Nanobody variants against a Psychrobacter helix-turn-helix regulator

The target is a helix-turn-helix transcriptional regulator from Psychrobacter, or possibly one domain of it, with this sequence: MTTKEIKQIHDINPIGMMRAKQVLELVPFGRASLWKFAKSGQFPQPIRVTGGITAWRNQDVIDWLEAQSAANDAEV

The binder is a 122-residue nanobody (VHH) that starts as: QVQLQESGGGLVQPGGSLRLSCAASGFTFYYYWMYWVRQAPEKGLEWVSTIWAKRNRAYYKDSVKGRFTVSRDNAKNTLYLQMNSLKPEDAAQYYCARQNPSYFSGDPYAYRGQGTQVTVSS

Computed backbone of the complex, before any changes:
């Protein structure tokens, strides 16, 4: 049983970047799925920043979360 | 019912270009991410590109970056794929697919059309 909670989307600063650990706090899946979905186009792809660090744009993650909510609202 | 109809495929020489179109109906197009996927003979589906509903943010498989451009026209419920500098390895049946709201629990590309064939030969 997991107690992980998905934070509210409006609490995320749209300016900036986050790393995998931070992304995992916001999404309903684990690390293996995060990389699988990014590679398969089902989640935003990360960018490589200085030193080979992999990160996601905050705005991309926000947009993904909003898209999930909007698609669910369109379902009856 | 979700309906997706691809068009614009054909025969082209290596280095050539094609523009694929996908007409969508039966759902609120603006709400959904859209994908292009492709399938070569005797192979599985391969993800090519994703375009978001809200922003002009697009993602590509590495092997097509810089050659393919995905776009959408929400007023016409149409998805496009501009394919430039085509290579023999790009030959495949191309499908457009709608985001599956039950993502991560089933086939992410279940909502797709019949496809359009792209053939690359000299």
């Amino acid at each position: 049983m997991t107690t992980k909670e998905i934070k509210q989307i409006h609490d995320i600063n749209p300016i900036g970047m986050m790393r995998a650990k931070q992304v995992l706090e916001l999404v309903p899946f684990g690390r293996a799925s995060l990389w699988k979905f990014a590679k398969s186009g089902q989640f935003p792809q990360p960018i490589r920043v200085t030193g080979g660090i992999t990160a996601w744009r905050n705005q991309d993650v926000i947009d993904w979360l909003e898209a999930q909510s909007a698609a669910n609202d369109a379902e009856v | 019912q979700v309906q997706l109809q691809e068009s614009g495929g054909g025969l082209v020489q290596p280095g050539g270009s094609l523009r694929l179109s996908c007409a969508a109906s039966g759902f609120t197009f603006y709400y959904y991410w859209m994908y292009w996927v492709r399938q070569a003979p005797e192979k599985g589906l391969e993800w090519v590109s994703t375009i978001w509903a809200k922003r002009n943010r697009a993602y590509y498989k590495d092997s097509v970056k810089g050659r393919f451009t995905v776009s959408r026209d929400n007023a016409k419920n149409t998805l496009y794929l501009q394919m430039n500098s085509l290579k023999p390895e790009d030959a495949a049946q191309y499908y457009c697919a709608r985001q599956n709201p039950s993502y991560f629990s089933g086939d992410p590309y279940a909502y797709r059309g019949q496809g359009t064939q792209v053939t690359v030969s000299s």

The site on the target includes loop residues P28, F29, G41 to Q45 and R57, helical residues F37, K39 and S40, and a helical surface between Q59 and E75. Both chains are numbered sequentially, without an antibody scheme. All structures and binding outcomes here are computed, not measured.

The first design makes Y103I in CDR3. The tyrosine's contacts are unknown, since the starting nanobody cannot be placed reliably on the target. With the start as the baseline, Y103I greatly raises predicted affinity. The isoleucine rests against target P28 and F29, suggesting that a compact, nonpolar side chain suits this hydrophobic patch. This becomes the running best.

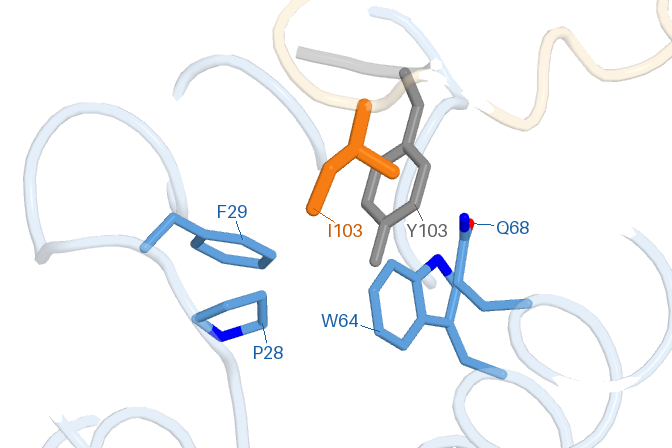
Y103I near target P28, F29, W64 and Q68, with the old side chain gray, the new one orange and target residues blue. Dashes in these pictures mark polar contacts in a single prediction; some don't hold up in repeat predictions, and the text doesn't count them.

Y59L replaces a CDR2 tyrosine that lies against target P44 and Q45 and hydrogen-bonds to D60. The computed verdict is sharply reduced binding. Leucine only grazes the target loop, perhaps because it offers neither a broad ring nor a hydrogen-bonding group.

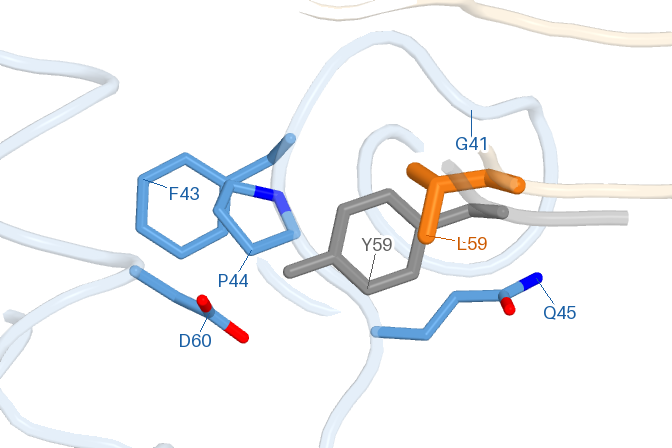
Y59L beside target G41, F43, P44, Q45 and D60.

Y31D+R57K changes a CDR1 tyrosine touching target A74 and a CDR2 arginine that forms a salt bridge with target D60, close to the target's own R57. Per the model, the pair probably impairs recognition severely. No dependable binding mode remains. An added acid near an acidic helix may be at fault, as may the loss of arginine, but the two are not separated.

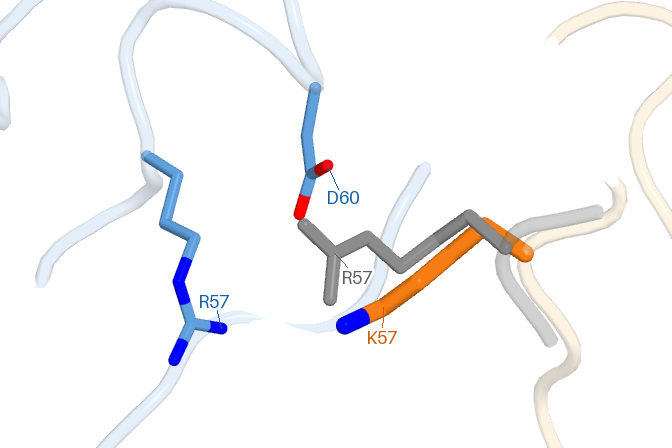
Binder R57K beside target R57 and D60.

G106E alters a CDR3 glycine with no lasting target contact. It seems that G106E, when placed in the running best, is inconsequential for predicted binding. The glutamate finds no steady partner either, which likely explains the result, and it is not kept here.

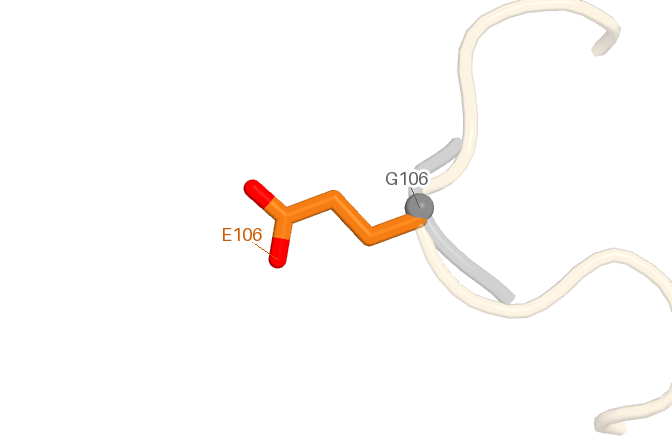
G106E, with no target residue near enough to draw.

F104Y adds a hydroxyl to a CDR3 ring that touches target P28. The F104Y variant is predicted to bind about as strongly. The ring now meets target F29, apparently trading one hydrophobic contact for another, and the running best retains phenylalanine.

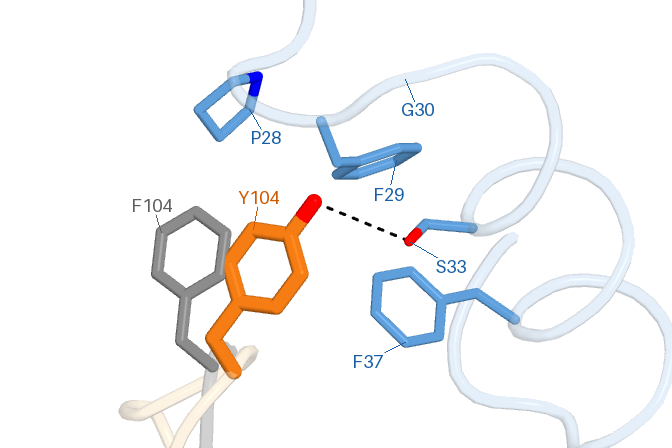
F104Y near target P28, F29 and F37.

W52M+K54R changes two CDR2 residues: a tryptophan set against target F43, P44 and W64, and a lysine paired with target E66. Relative to the running best, the mutations lower predicted affinity. The arginine bridges to both target D63 and E66, but methionine sits by D60 and D63, away from the aromatic cluster. That loss may outweigh the added salt bridge, though neither mutation is tested alone.

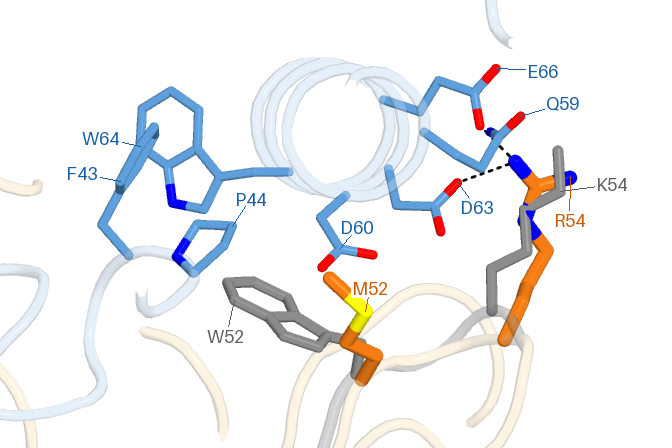
W52M+K54R with target F43, P44, D60, D63, W64 and E66.

R57Y replaces the binder arginine that pairs with target D60 and lies against target R57. The model's verdict is reduced binding. Tyrosine hydrogen-bonds to target D60 and removes the pairing of like charges, so the salt bridge appears to be worth more than that repulsion costs.

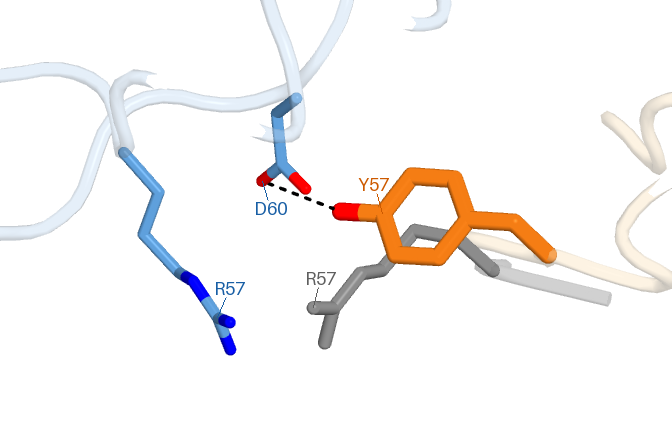
Binder R57Y beside target R57 and D60.

W52E puts an acid in place of the tryptophan contacting target F43, P44 and W64. Per the model, it probably impairs recognition severely. Glutamate lands near target D60 and D63, and binder K54 loses its salt bridge to target E66. Charge repulsion likely compounds the loss of aromatic packing.

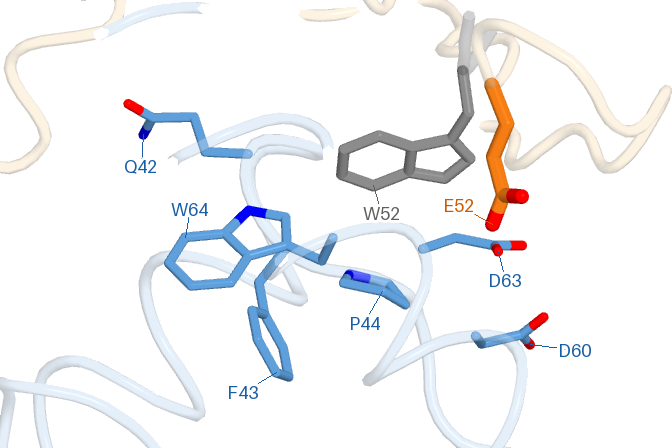
W52E among target F43, P44, D60, D63 and W64.

Y32K+Y59W changes a CDR1 tyrosine that touches target A71 and hydrogen-bonds to E75, along with the tyrosine on target P44, Q45 and D60. In the running best, the pair seems inconsequential for modelled binding. Lysine forms a salt bridge with target E75, and tryptophan covers the same residues as its predecessor. Both may be fair substitutes, or their effects may cancel. The running best is unchanged.

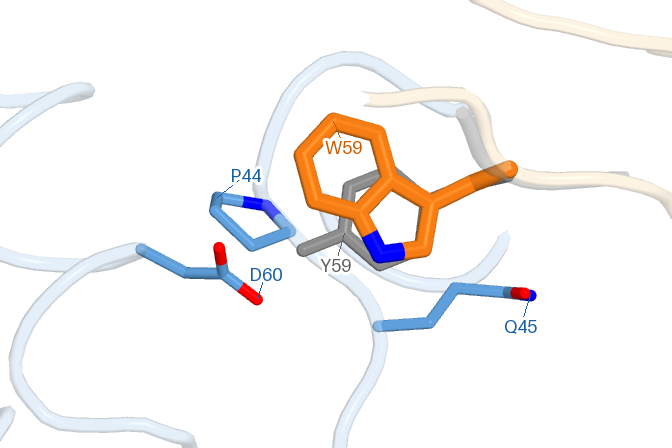
Y59W against target P44, Q45 and D60.

W33R+Y109D replaces a CDR1 tryptophan resting on target W64 and A67 and a CDR3 tyrosine hydrogen-bonded to the backbone of target S40. This variant is expected to bind far less strongly. The model finds no convincing placement, plausibly because charged side chains replace both a hydrophobic contact and a backbone hydrogen bond.

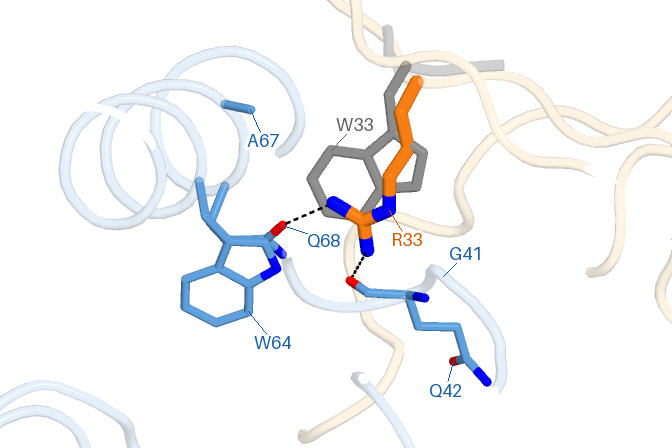
W33R near target Q42, W64, A67 and Q68.

W33N changes only the tryptophan on target W64 and A67. With the running best as the baseline, it greatly lowers predicted affinity. Asparagine scarcely reaches target A67, and binder Q99 loses a hydrogen bond to target Q68. Position 33 appears to need a large hydrophobic surface against this helix.

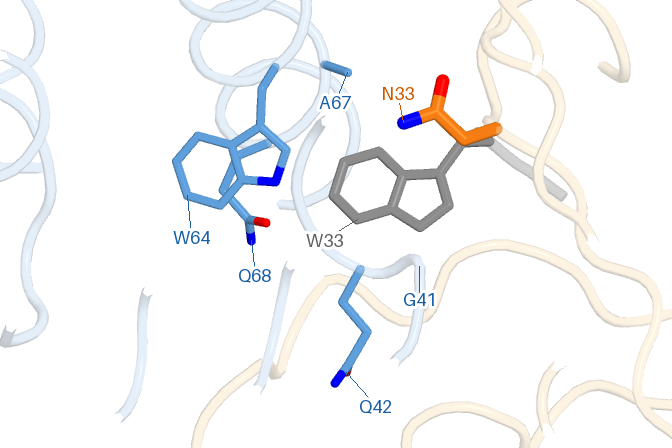
W33N near target Q42, W64, A67 and Q68.

Y30S+Y59W alters a CDR1 tyrosine with no persistent target contact and the tyrosine on target P44, Q45 and D60. The computed verdict is improved binding. Serine stays clear of the target, while tryptophan lies across the same three residues. Binder Y32 gains target A74, and binder W52 exchanges target F43 for D60 and D63. Since Y59W brings no gain alongside Y32K, the contacts leave the cause unclear. Both mutations join Y103I in the running best.

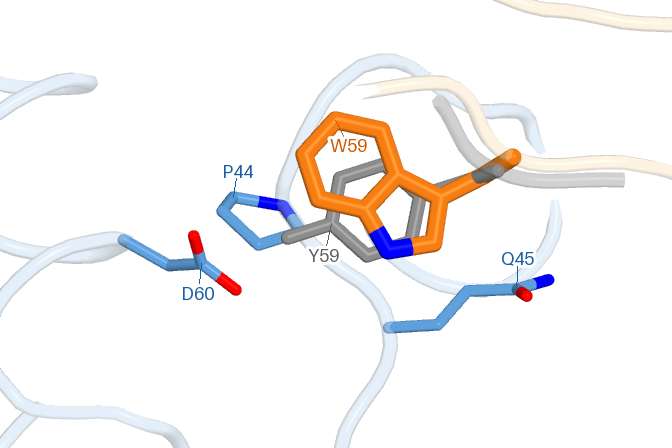
Y59W with target P44, Q45 and D60.

R55D+Q99H changes a CDR2 arginine that touches target Q59 and pairs with D63, and a CDR3 glutamine that brushes target A67, Q68 and A71. Per the model, the pair probably impairs recognition severely. No reliable complex emerges. Reversing the charge next to target D63 is a plausible cause, although histidine may contribute.

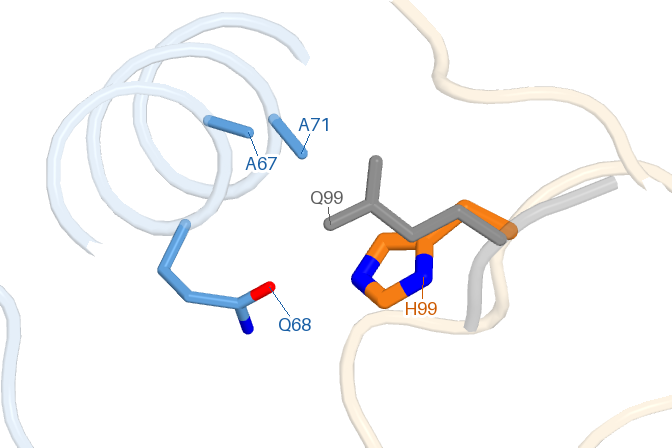
Q99H beside target A67, Q68 and A71.

W59N+G106E replaces the tryptophan covering target P44, Q45 and D60 and the CDR3 glycine that has no regular partner. Placed in the running best, the pair seems favorable to predicted binding. Asparagine hydrogen-bonds to the backbone of target Q45, and binder W52 leaves target D60 and D63 for Q42 and F43. Binder E106 again makes no steady contact and is neutral alone in the earlier background, so asparagine is the likelier contributor. Both are carried forward.

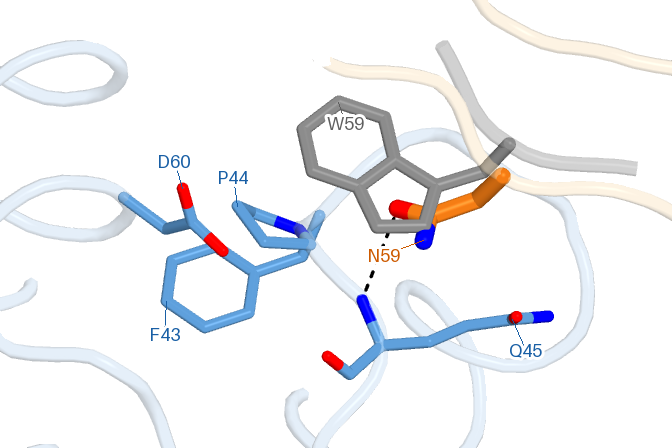
W59N beside target F43, P44, Q45 and D60.

N59Y+Q99R changes the asparagine bonded to target Q45 and the glutamine lightly touching target A67, Q68 and A71. This variant is predicted to bind far less strongly. It has no trustworthy docked position. Because earlier designs dock with tyrosine at 59, suspicion falls on the longer, charged arginine, though it is not isolated.

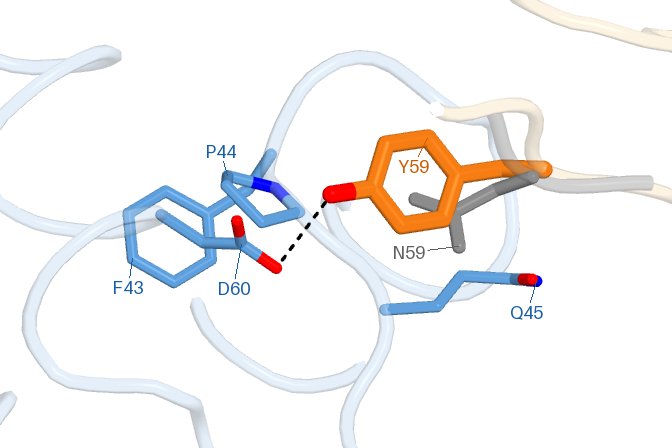
N59Y beside target F43, P44, Q45 and D60.

W52M+N59Y replaces the tryptophan on target Q42, F43, P44 and W64 and the asparagine on target Q45. Against the running best, the pair greatly lowers computed affinity. Methionine again settles by target D60 and D63. Tyrosine recovers its earlier contacts, but binder Y60 loses its backbone hydrogen bond to target Q45. Both mutations may loosen the hold on this loop.

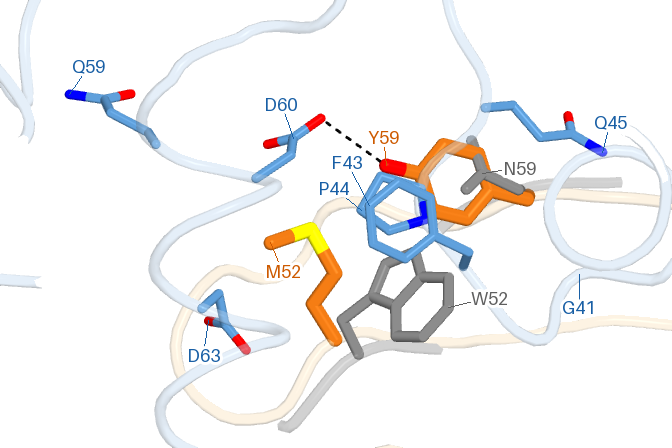
W52M+N59Y with target F43, P44, Q45, D60 and D63.

The top-ranked design overall is Y30S+Y59N+Y103I+G106E, which has a confidently modelled interface and is predicted to bind far better than the start: QVQLQESGGGLVQPGGSLRLSCAASGFTFSYYWMYWVRQAPEKGLEWVSTIWAKRNRANYKDSVKGRFTVSRDNAKNTLYLQMNSLKPEDAAQYYCARQNPSIFSEDPYAYRGQGTQVTVSS

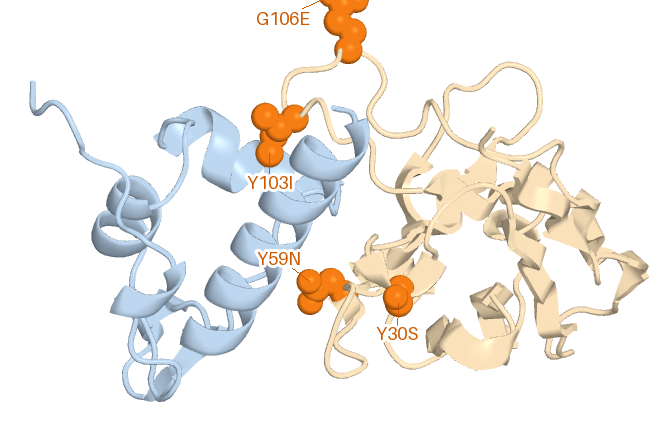
The final complex, with the target pale blue, the binder pale orange and side chains that differ from the start as orange spheres.

The predictions favor a hydrophobic core, with binder W33 on target W64 and A67, and binder W52 on target Q42, F43, P44 and W64. Beside it they favor isoleucine over tyrosine at 103, which meets target W64 in the final model, and accept either phenylalanine or tyrosine at 104 near target F29. Around this core, the best design keeps positive charges at binder 54, 55 and 57, facing target E66, D63 and D60 respectively. Binder T50, N59 and Y109 hydrogen-bond to the target backbone at G41, Q45 and S40. Position 59 tolerates tyrosine or tryptophan but appears best as asparagine, while 30 and 106 lie outside the interface.

The predictions disfavor replacing either core tryptophan, leucine at 59, and giving up the salt bridge at 57. They also argue against acids facing the target's acidic helix and, less certainly because the evidence comes from paired mutations, against histidine or arginine at 99.